# A minibinder against Piroplasmida 40S ribosomal protein S12

The starting design is a 65-residue helical minibinder that lays its first two helices across a mostly helical patch of its target, 40S ribosomal protein S12 from Piroplasmida. All structures and outcomes here are computed predictions, with nothing measured in a lab.

Target sequence: MAEDGSPEVINYMDEDEHVTDLSTAIQKVLLFSLSHGGLVRGLHEVAKALDSKTAQVCFLSKGCSEPAYVKLVQALCKEHSIPLIETDVDSKTLGQWSGLCKYDIEGKPRKIVGATSVAVKDFGEESEALVFLQKHISKLKK

Starting binder: DYERMYARNIRTLLNEGIMARDIVRLMKRIIREAGYEAYEMYAMILRKYSKEDPRFLRLLEVLMQ

Folding the sequences together gives this model.
Amino acid sequence: MAEDGSPEVINYMDEDEHVTDLSTAIQKVLLFSLSHGGLVRGLHEVAKALDSKTAQVCFLSKGCSEPAYVKLVQALCKEHSIPLIETDVDSKTLGQWSGLCKYDIEGKPRKIVGATSVAVKDFGEESEALVFLQKHISKLKK
Amino acid sequence: DYERMYARNIRTLLNEGIMARDIVRLMKRIIREAGYEAYEMYAMILRKYSKEDPRFLRLLEVLMQ
């Protein structure tokens, strides 16, 4: 009798880290930064992080209705050579991905605070999502 | 010193041709998000740096409305 204990234990774990689109990359980068304590949220705190050059990247929701804030973020990122990613993700979703959401005891969102922009000061460890994001940033600089 | 930083950002918006009322609308939105202390901070910045750029006085007048 031949042994046949070939377990299929690892064939799906790495696929949870495969990133094939920008929105997924943003979500995972925000999640990792948030859990590492390197995520900056709020109009005031984001502007401060950009101007002090402590931000590595900034995300801006295209759902923002305030043109002056868009111009401020664009100008700050340009001045300090900080990559700016203007995303189709709306501010409600960006806020949720950034931890600006209260959950009830069942794990469902109870209150979501929108985020017009978020900045990453510290990515933590390198990840597939970060690699994907950096490749995307490189293509934008043309 | 974030005061100088914000004064610089406001001047950038003015130089980009953003209208005073739009800059103030943004400040009020930031104030609502950050709370009462942000209002006093921006008012102080506008007063302090108006010596260097008198356009800040117009912003202050609009903010105080």
């Amino acid at each position: 009798m031949a042994e046949d204990g070939s377990p299929e234990v690892i064939n799906y774990m790495d696929e949870d880290e495969h990133v094939t689109d920008l929105s997924t990359a943003i979500q995972k980068v925000l999640l990792f930064s948030l859990s590492h304590g390197g995520l900056v949220r709020g109009l005031h705190e984001v502007a401060k992080a950009l101007d002090s050059k402590t931000a590595q990247v900034c995300f801006l929701s295209k759902g923002c209705s305030e043109p002056a804030y868009v111009k401020l973020v664009q100008a700050l990122c340009k001045e300090h050579s900080i990559p700016l990613i203007e995303t189709d993700v709306d501010s409600k979703t960006l806020g949720q991905w950034s931890g600006l959401c209260k959950y009830d005891i069942e794990g469902k969102p109870r209150k979501i605070v929108g985020a017009t922009s978020v900045a990453v000061k510290d990515f933590g460890e390198e990840s597939e999502a970060l690699v994907f994001l950096q490749k995307h940033i490189s293509k934008l600089k043309k | 010193d974030y005061e100088r930083m914000y004064a610089r950002n406001i001047r950038t918006l003015l130089n980009e041709g953003i209208m005073a009322r739009d800059i103030v609308r943004l400040m009020k939105r930031i104030i609502r998000e950050a709370g009462y202390e942000a209002y006093e901070m921006y008012a102080m910045i506008l007063r302090k740096y108006s010596k260097e750029d008198p356009r800040f006085l117009r912003l202050l007048e609009v903010l105080m409305q």

On binder helix 1, Y2 rests on target K48, M5 on target K48, D51 and S52, and Y6 on target H44, while R8 forms a salt bridge with target D51. Binder N9, L13 and the loop residue I18 together cover target K71 and L72. On helix 2, L26 meets target E66, A68 and Y69, R29 meets target L43 and E66, and I30 meets target L43 and H44. Binder E33 lies against target G42 and L43, hydrogen bonding to the latter's backbone.

Each variant makes swaps in the parent, the best binder so far.

## 1. Y2F+T12R+L13F+E33I

Y2F+T12R+L13F+E33I scores far below the parent and cannot be placed reliably on the target. Isoleucine lacks the carboxylate that suits binder E33 to the backbone of target L43, and L13F puts a rigid ring where leucine fits against target K71 and L72. Either could hurt, but neither can be separated from the swaps beside target K48 (Y2F) and A75 (T12R).

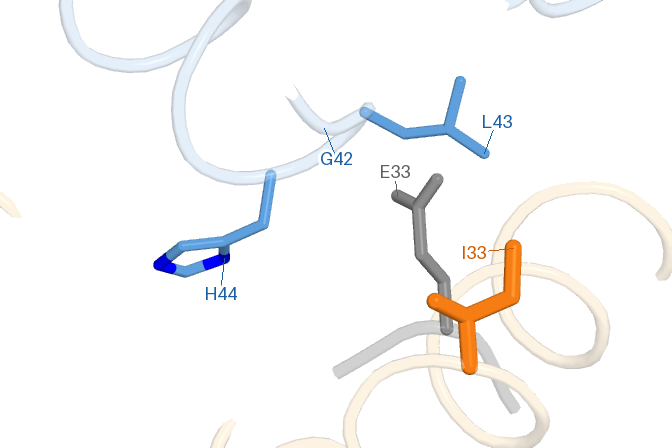
E33I, with the variant laid onto the parent's pose, showing the old side chain in gray, the new one in orange, and target G42, L43 and H44 in blue. Only one of the repeated predictions is pictured each time, with dashes for its possible hydrogen bonds; the text counts only contacts that most of the models share.

## 2. N9H+L26I+R29W+A34V

With N9H+L26I+R29W+A34V, the design scores below the parent, and its pose is uncertain. The swaps bring rings toward target L72 and L43, and β-branched side chains, which suit helices less well, toward target Y69 and H44. Crowding or helix strain is plausible, though no single swap can be blamed.

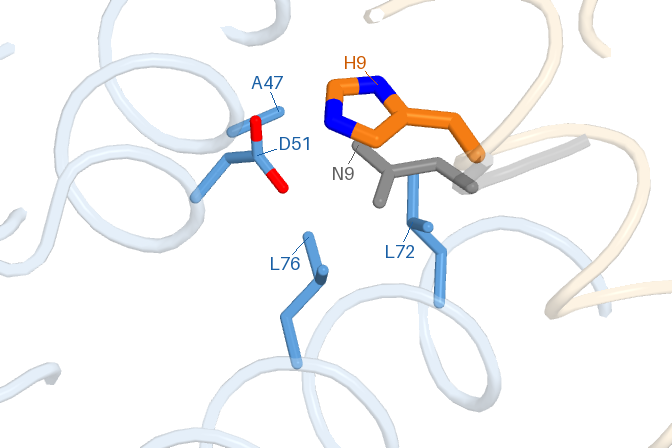
N9H among target A47, D51, L72 and L76.

## 3. L13M+R25E+L26M+R29H

L13M+R25E+L26M+R29H is predicted to bind much more weakly, with no dependable pose. Two interface leucines become more flexible methionines. R25E and R29H also make the binder less positive near target E66, which may weaken attraction to that acidic loop residue.

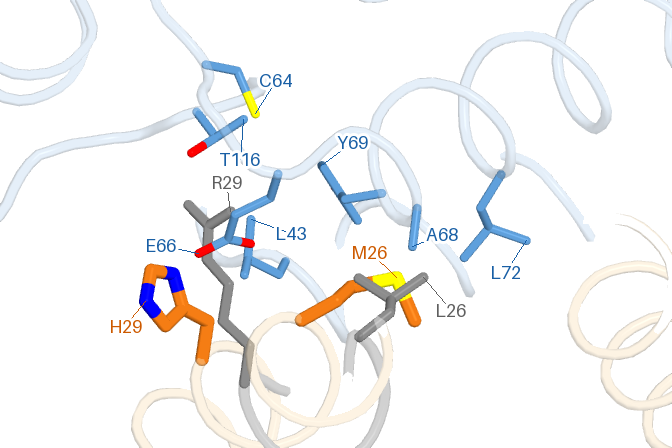
L26M and R29H with target L43, C64, E66, A68, Y69, L72 and T116.

## 4. L13F+L26F

The pair L13F+L26F scores far below the parent. The original leucines cover the target stretch from E66 to L72, whereas the variant has no clear placement. Since phenylalanine is also hydrophobic, size or shape is the likely problem at one or both positions.

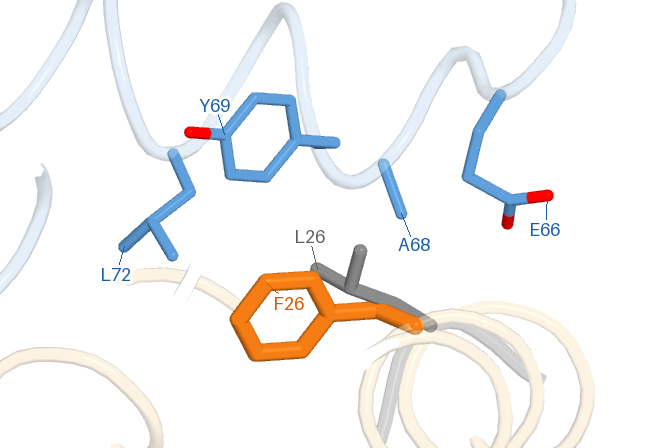
L26F, with the variant laid onto the parent's pose, beside target E66, A68, Y69 and L72.

## 5. D22K

D22K scores below the parent. Binder D22 only grazes target E66 and A68, and the variant's pose is unresolved. A lysine might seem a good partner for target E66, so the contacts do not explain the drop.

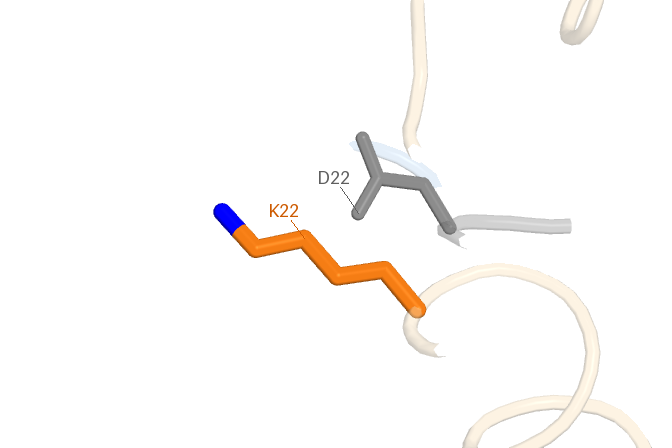
D22K on the binder, with no target residue near enough to draw.

## 6. M5N

Swapping in M5N weakens predicted binding. Methionine spans target K48, D51 and S52, but with asparagine no trustworthy pose emerges. Although these target residues are polar, their carbon atoms offer a packing surface that a long, flexible side chain probably covers better than a short amide.

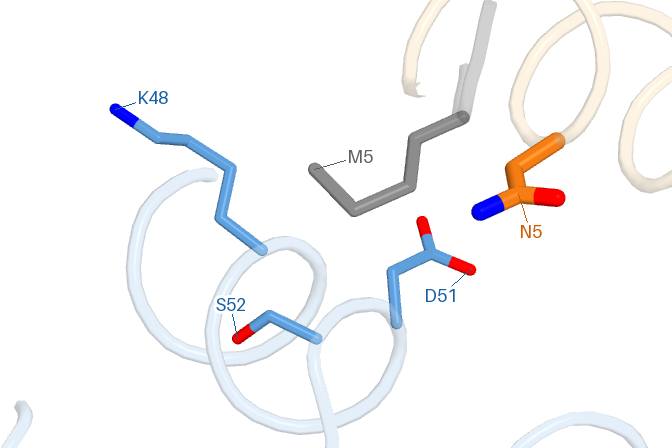
M5N next to target K48, D51 and S52.

## 7. A20Y+R29K

A20Y+R29K scores far above the parent and takes its place. Binder position 20 has no persistent target contact before or after. At position 29, lysine keeps arginine's contact with target L43 but drops the packing on E66. Nearby, binder I30 gains target Y69, and binder E33 adds a hydrogen bond to the backbone of target H44.

The slimmer lysine may let helix 2 settle better, or the tyrosine may act through the binder's own fold. The credit belongs to the pair.

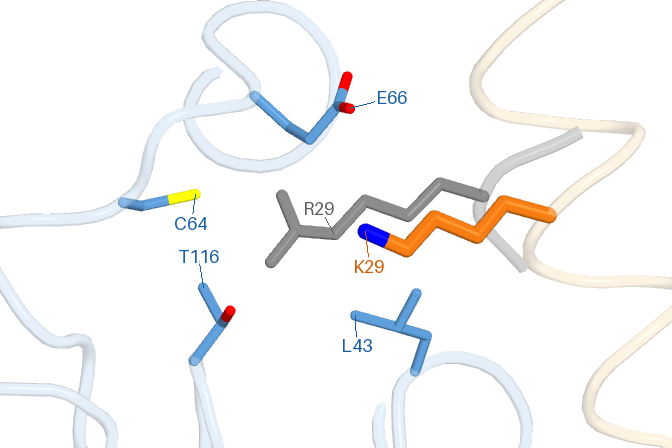
R29K with target L43, C64, E66 and T116.

## 8. K48R

The binder swap K48R scores below the parent. This position is on helix 3, where neither lysine nor arginine holds a target contact. The charge is unchanged, and the contacts offer no explanation.

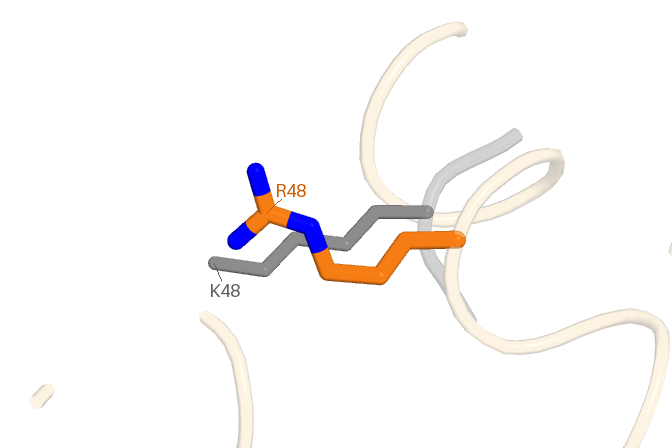
Binder K48R, with no target residue within drawing range.

## 9. K29Q

K29Q is predicted to bind far more weakly than the parent. Glutamine still rests on target L43, but binder I30 comes away from target L43 and Y69. The swap removes a positive charge near target E66 and introduces a polar amide beside a leucine. The amide may sit poorly there, though these small contact changes hardly explain so large a fall.

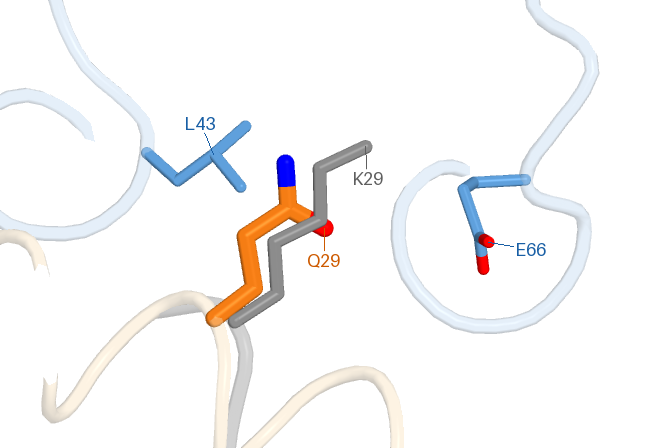
K29Q beside target L43 and E66.

## 10. N9L

N9L scores above the parent and is carried forward. Asparagine touches target L72, while leucine reaches both L72 and L76. Elsewhere, binder E16 gains target A75, binder L13 loses target A68, and binder I30 loses target L43 and Y69.

This swap is tested alone, and its benefit probably comes from matching two target leucines with a nonpolar side chain. The same I30 contacts disappear in variant 9, so their loss does not by itself decide an outcome.

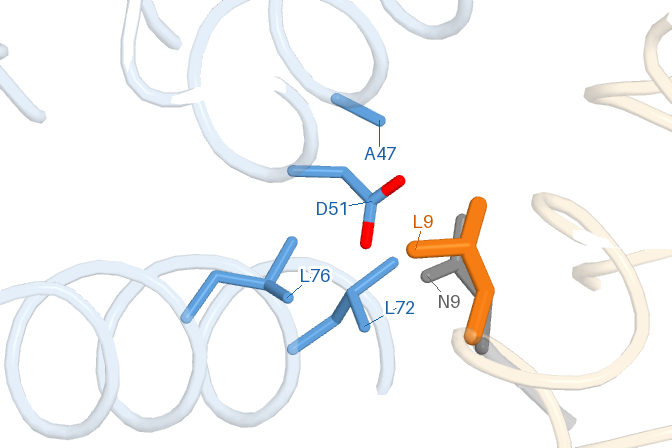
N9L among target A47, D51, L72 and L76.

## 11. L9I+L26G+I30M+A34L

Together, L9I+L26G+I30M+A34L score far below the parent, and the binder sits differently. Binder I9 contacts target A68, K71 and L72, leaving L76. Binder G26 gives up leucine's hold on target A68 and Y69 and only brushes S65 and E66. Binder positions 30 and 34 move off target H44 toward L43. Glycine removes packing and tends to destabilize helices, making it a reasonable suspect, but it is not tested alone.

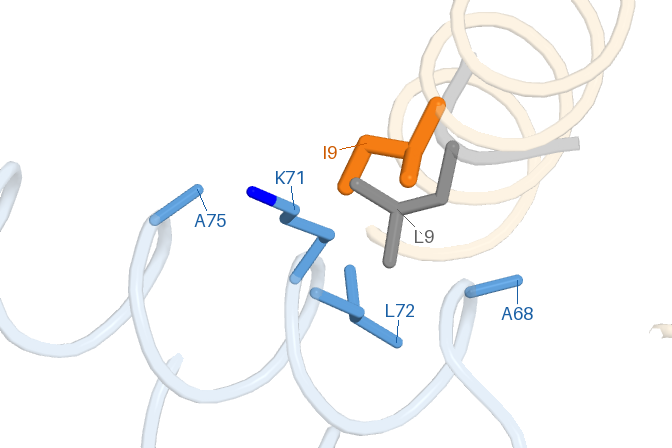
L9I, with the old binder laid onto the new pose, near target A68, K71, L72 and A75.

## 12. Y6F+M19K+K29R+P54S

Predicted binding is much weaker for Y6F+M19K+K29R+P54S. Binder F6 loses tyrosine's hydrogen bond and packing with target H44, while positions 19 and 54 remain off the interface. Binder R29 keeps the parent's salt bridge to target E66, adding contact with Y69 and a hydrogen bond to T116. Binder L13 and L26 also gain contacts, as Y2, T12 and E16 lose some.

Extra contacts at one position evidently do not guarantee a better design. The result fits lysine being preferred to arginine at position 29, although neither this variant nor variant 7 isolates that choice.

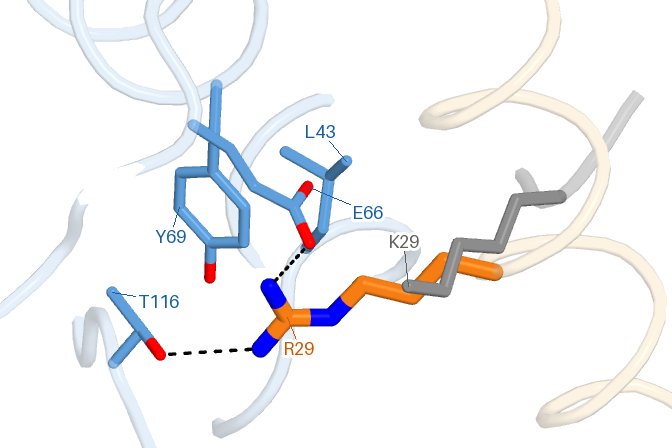
K29R with target L43, E66, Y69 and T116.

## 13. R8F+L9N+L26M+K29Y

R8F+L9N+L26M+K29Y scores far below the parent and yields no reliable pose. The aromatic replacements cannot form the salt bridges to target D51 and E66, L9N undoes an earlier gain, and L26M alters the side chain over target A68 and Y69. Several penalties may add up.

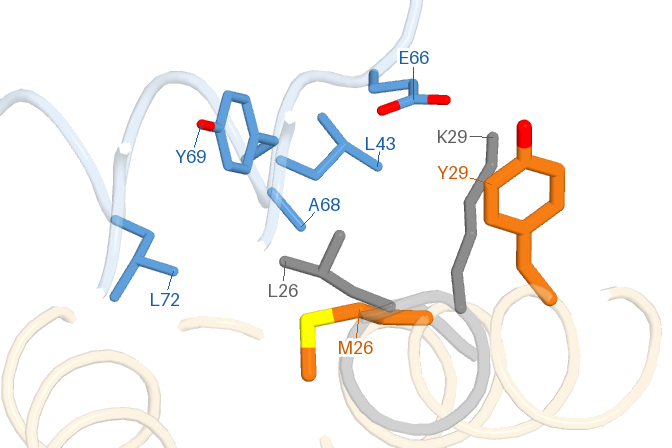
L26M and K29Y, with the variant laid onto the parent's pose, near target L43, E66, A68, Y69 and L72.

## 14. Y6F+T12V+E40R+Y42L

Y6F+T12V+E40R+Y42L is predicted to bind more tightly and becomes the parent. Binder F6 stays against target H44 without the hydrogen bond. Binder V12 keeps threonine's contact with target L72, replacing a hydroxyl with a methyl that may better suit this nonpolar surface. Positions 40 and 42, on binder helix 3, make no lasting target contact, and binder Y2 lets go of target H44 and K48.

No swap can be credited individually, but the hydrogen bonds from binder Y2 and Y6 appear dispensable here. Y6F also occurs in variant 12, so a swap in a losing combination need not be harmful itself.

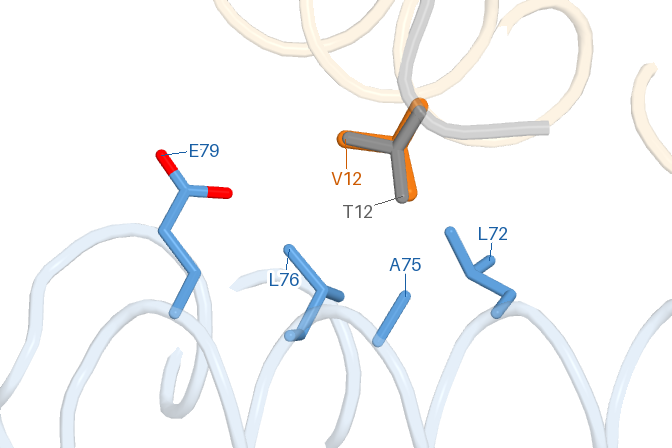
T12V beside target L72, A75, L76 and E79.

## 15. E33G+A34Y

E33G+A34Y scores about level with the parent, which is retained. Glutamate's hydrogen bonds to the target L43 and H44 backbone give way to one from the backbone of binder G33 to target H44. Where alanine simply touches target H44, binder Y34 hydrogen bonds to its backbone and lies against both H44 and K48. Binder L9, L26 and I30 gain contacts, while F6 loses target H44. The new interactions may offset the lost ones.

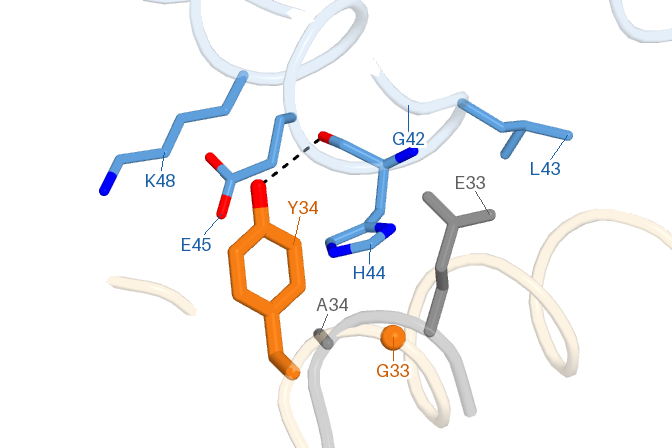
E33G and A34Y with target G42, L43, H44, E45 and K48.

## 16. K29V

K29V leaves predicted binding essentially unchanged and is not kept. Valine loses lysine's salt bridge to target E66 and only skims target L43. The bridge therefore looks optional in this parent, and lost charge alone is an unconvincing explanation for K29Q, although that swap is made in an earlier parent.

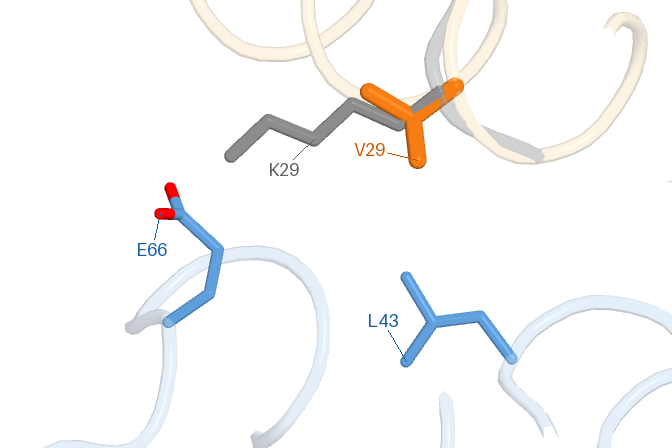
K29V beside target L43 and E66.

## The final design and what the target wants

The best design is variant 14, which scores far above the start and carries Y6F+N9L+T12V+A20Y+R29K+E40R+Y42L. Its interface is predicted with confidence.

Final binder: DYERMFARLIRVLLNEGIMYRDIVRLMKKIIREAGYEAYRMLAMILRKYSKEDPRFLRLLEVLMQ

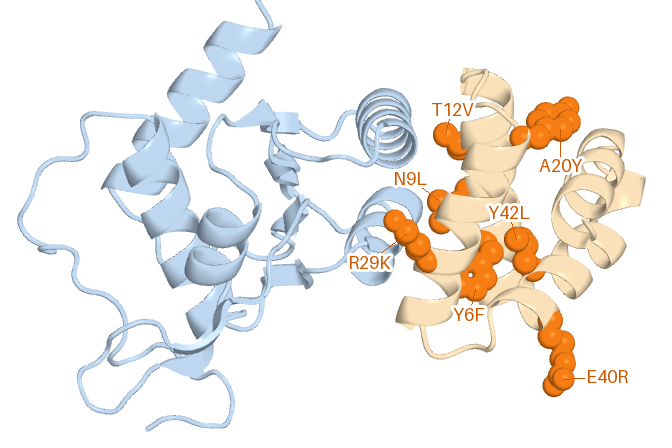
The final complex, with the target pale blue, the binder pale orange, and side chains that differ from the start as orange spheres.

On binder helix 1, the predictions favor aliphatic side chains at positions 9, 12 and 13 around target L72. Leucine at 9, which also reaches target L76, has the clearest support. They also favor methionine over asparagine at 5, against target K48 and D51. The best design keeps an aromatic ring at 6 on target H44 and an arginine at 8 paired with target D51.

On helix 2, the favored arrangement has L26 over target A68 and Y69, I30 and A34 against target H44, and hydrogen bonding near target L43 and H44, from E33 or about equally from G33 with Y34. Lysine at 29 accompanies tyrosine at 20 in the largest gain, though valine at 29 later does about as well.

The predictions argue against glutamine at binder position 29, phenylalanine at both 13 and 26, and the binder swaps D22K and K48R. Every combination that replaces binder L13 or L26 also scores lower, so those leucines are best kept, even though neither is tested alone.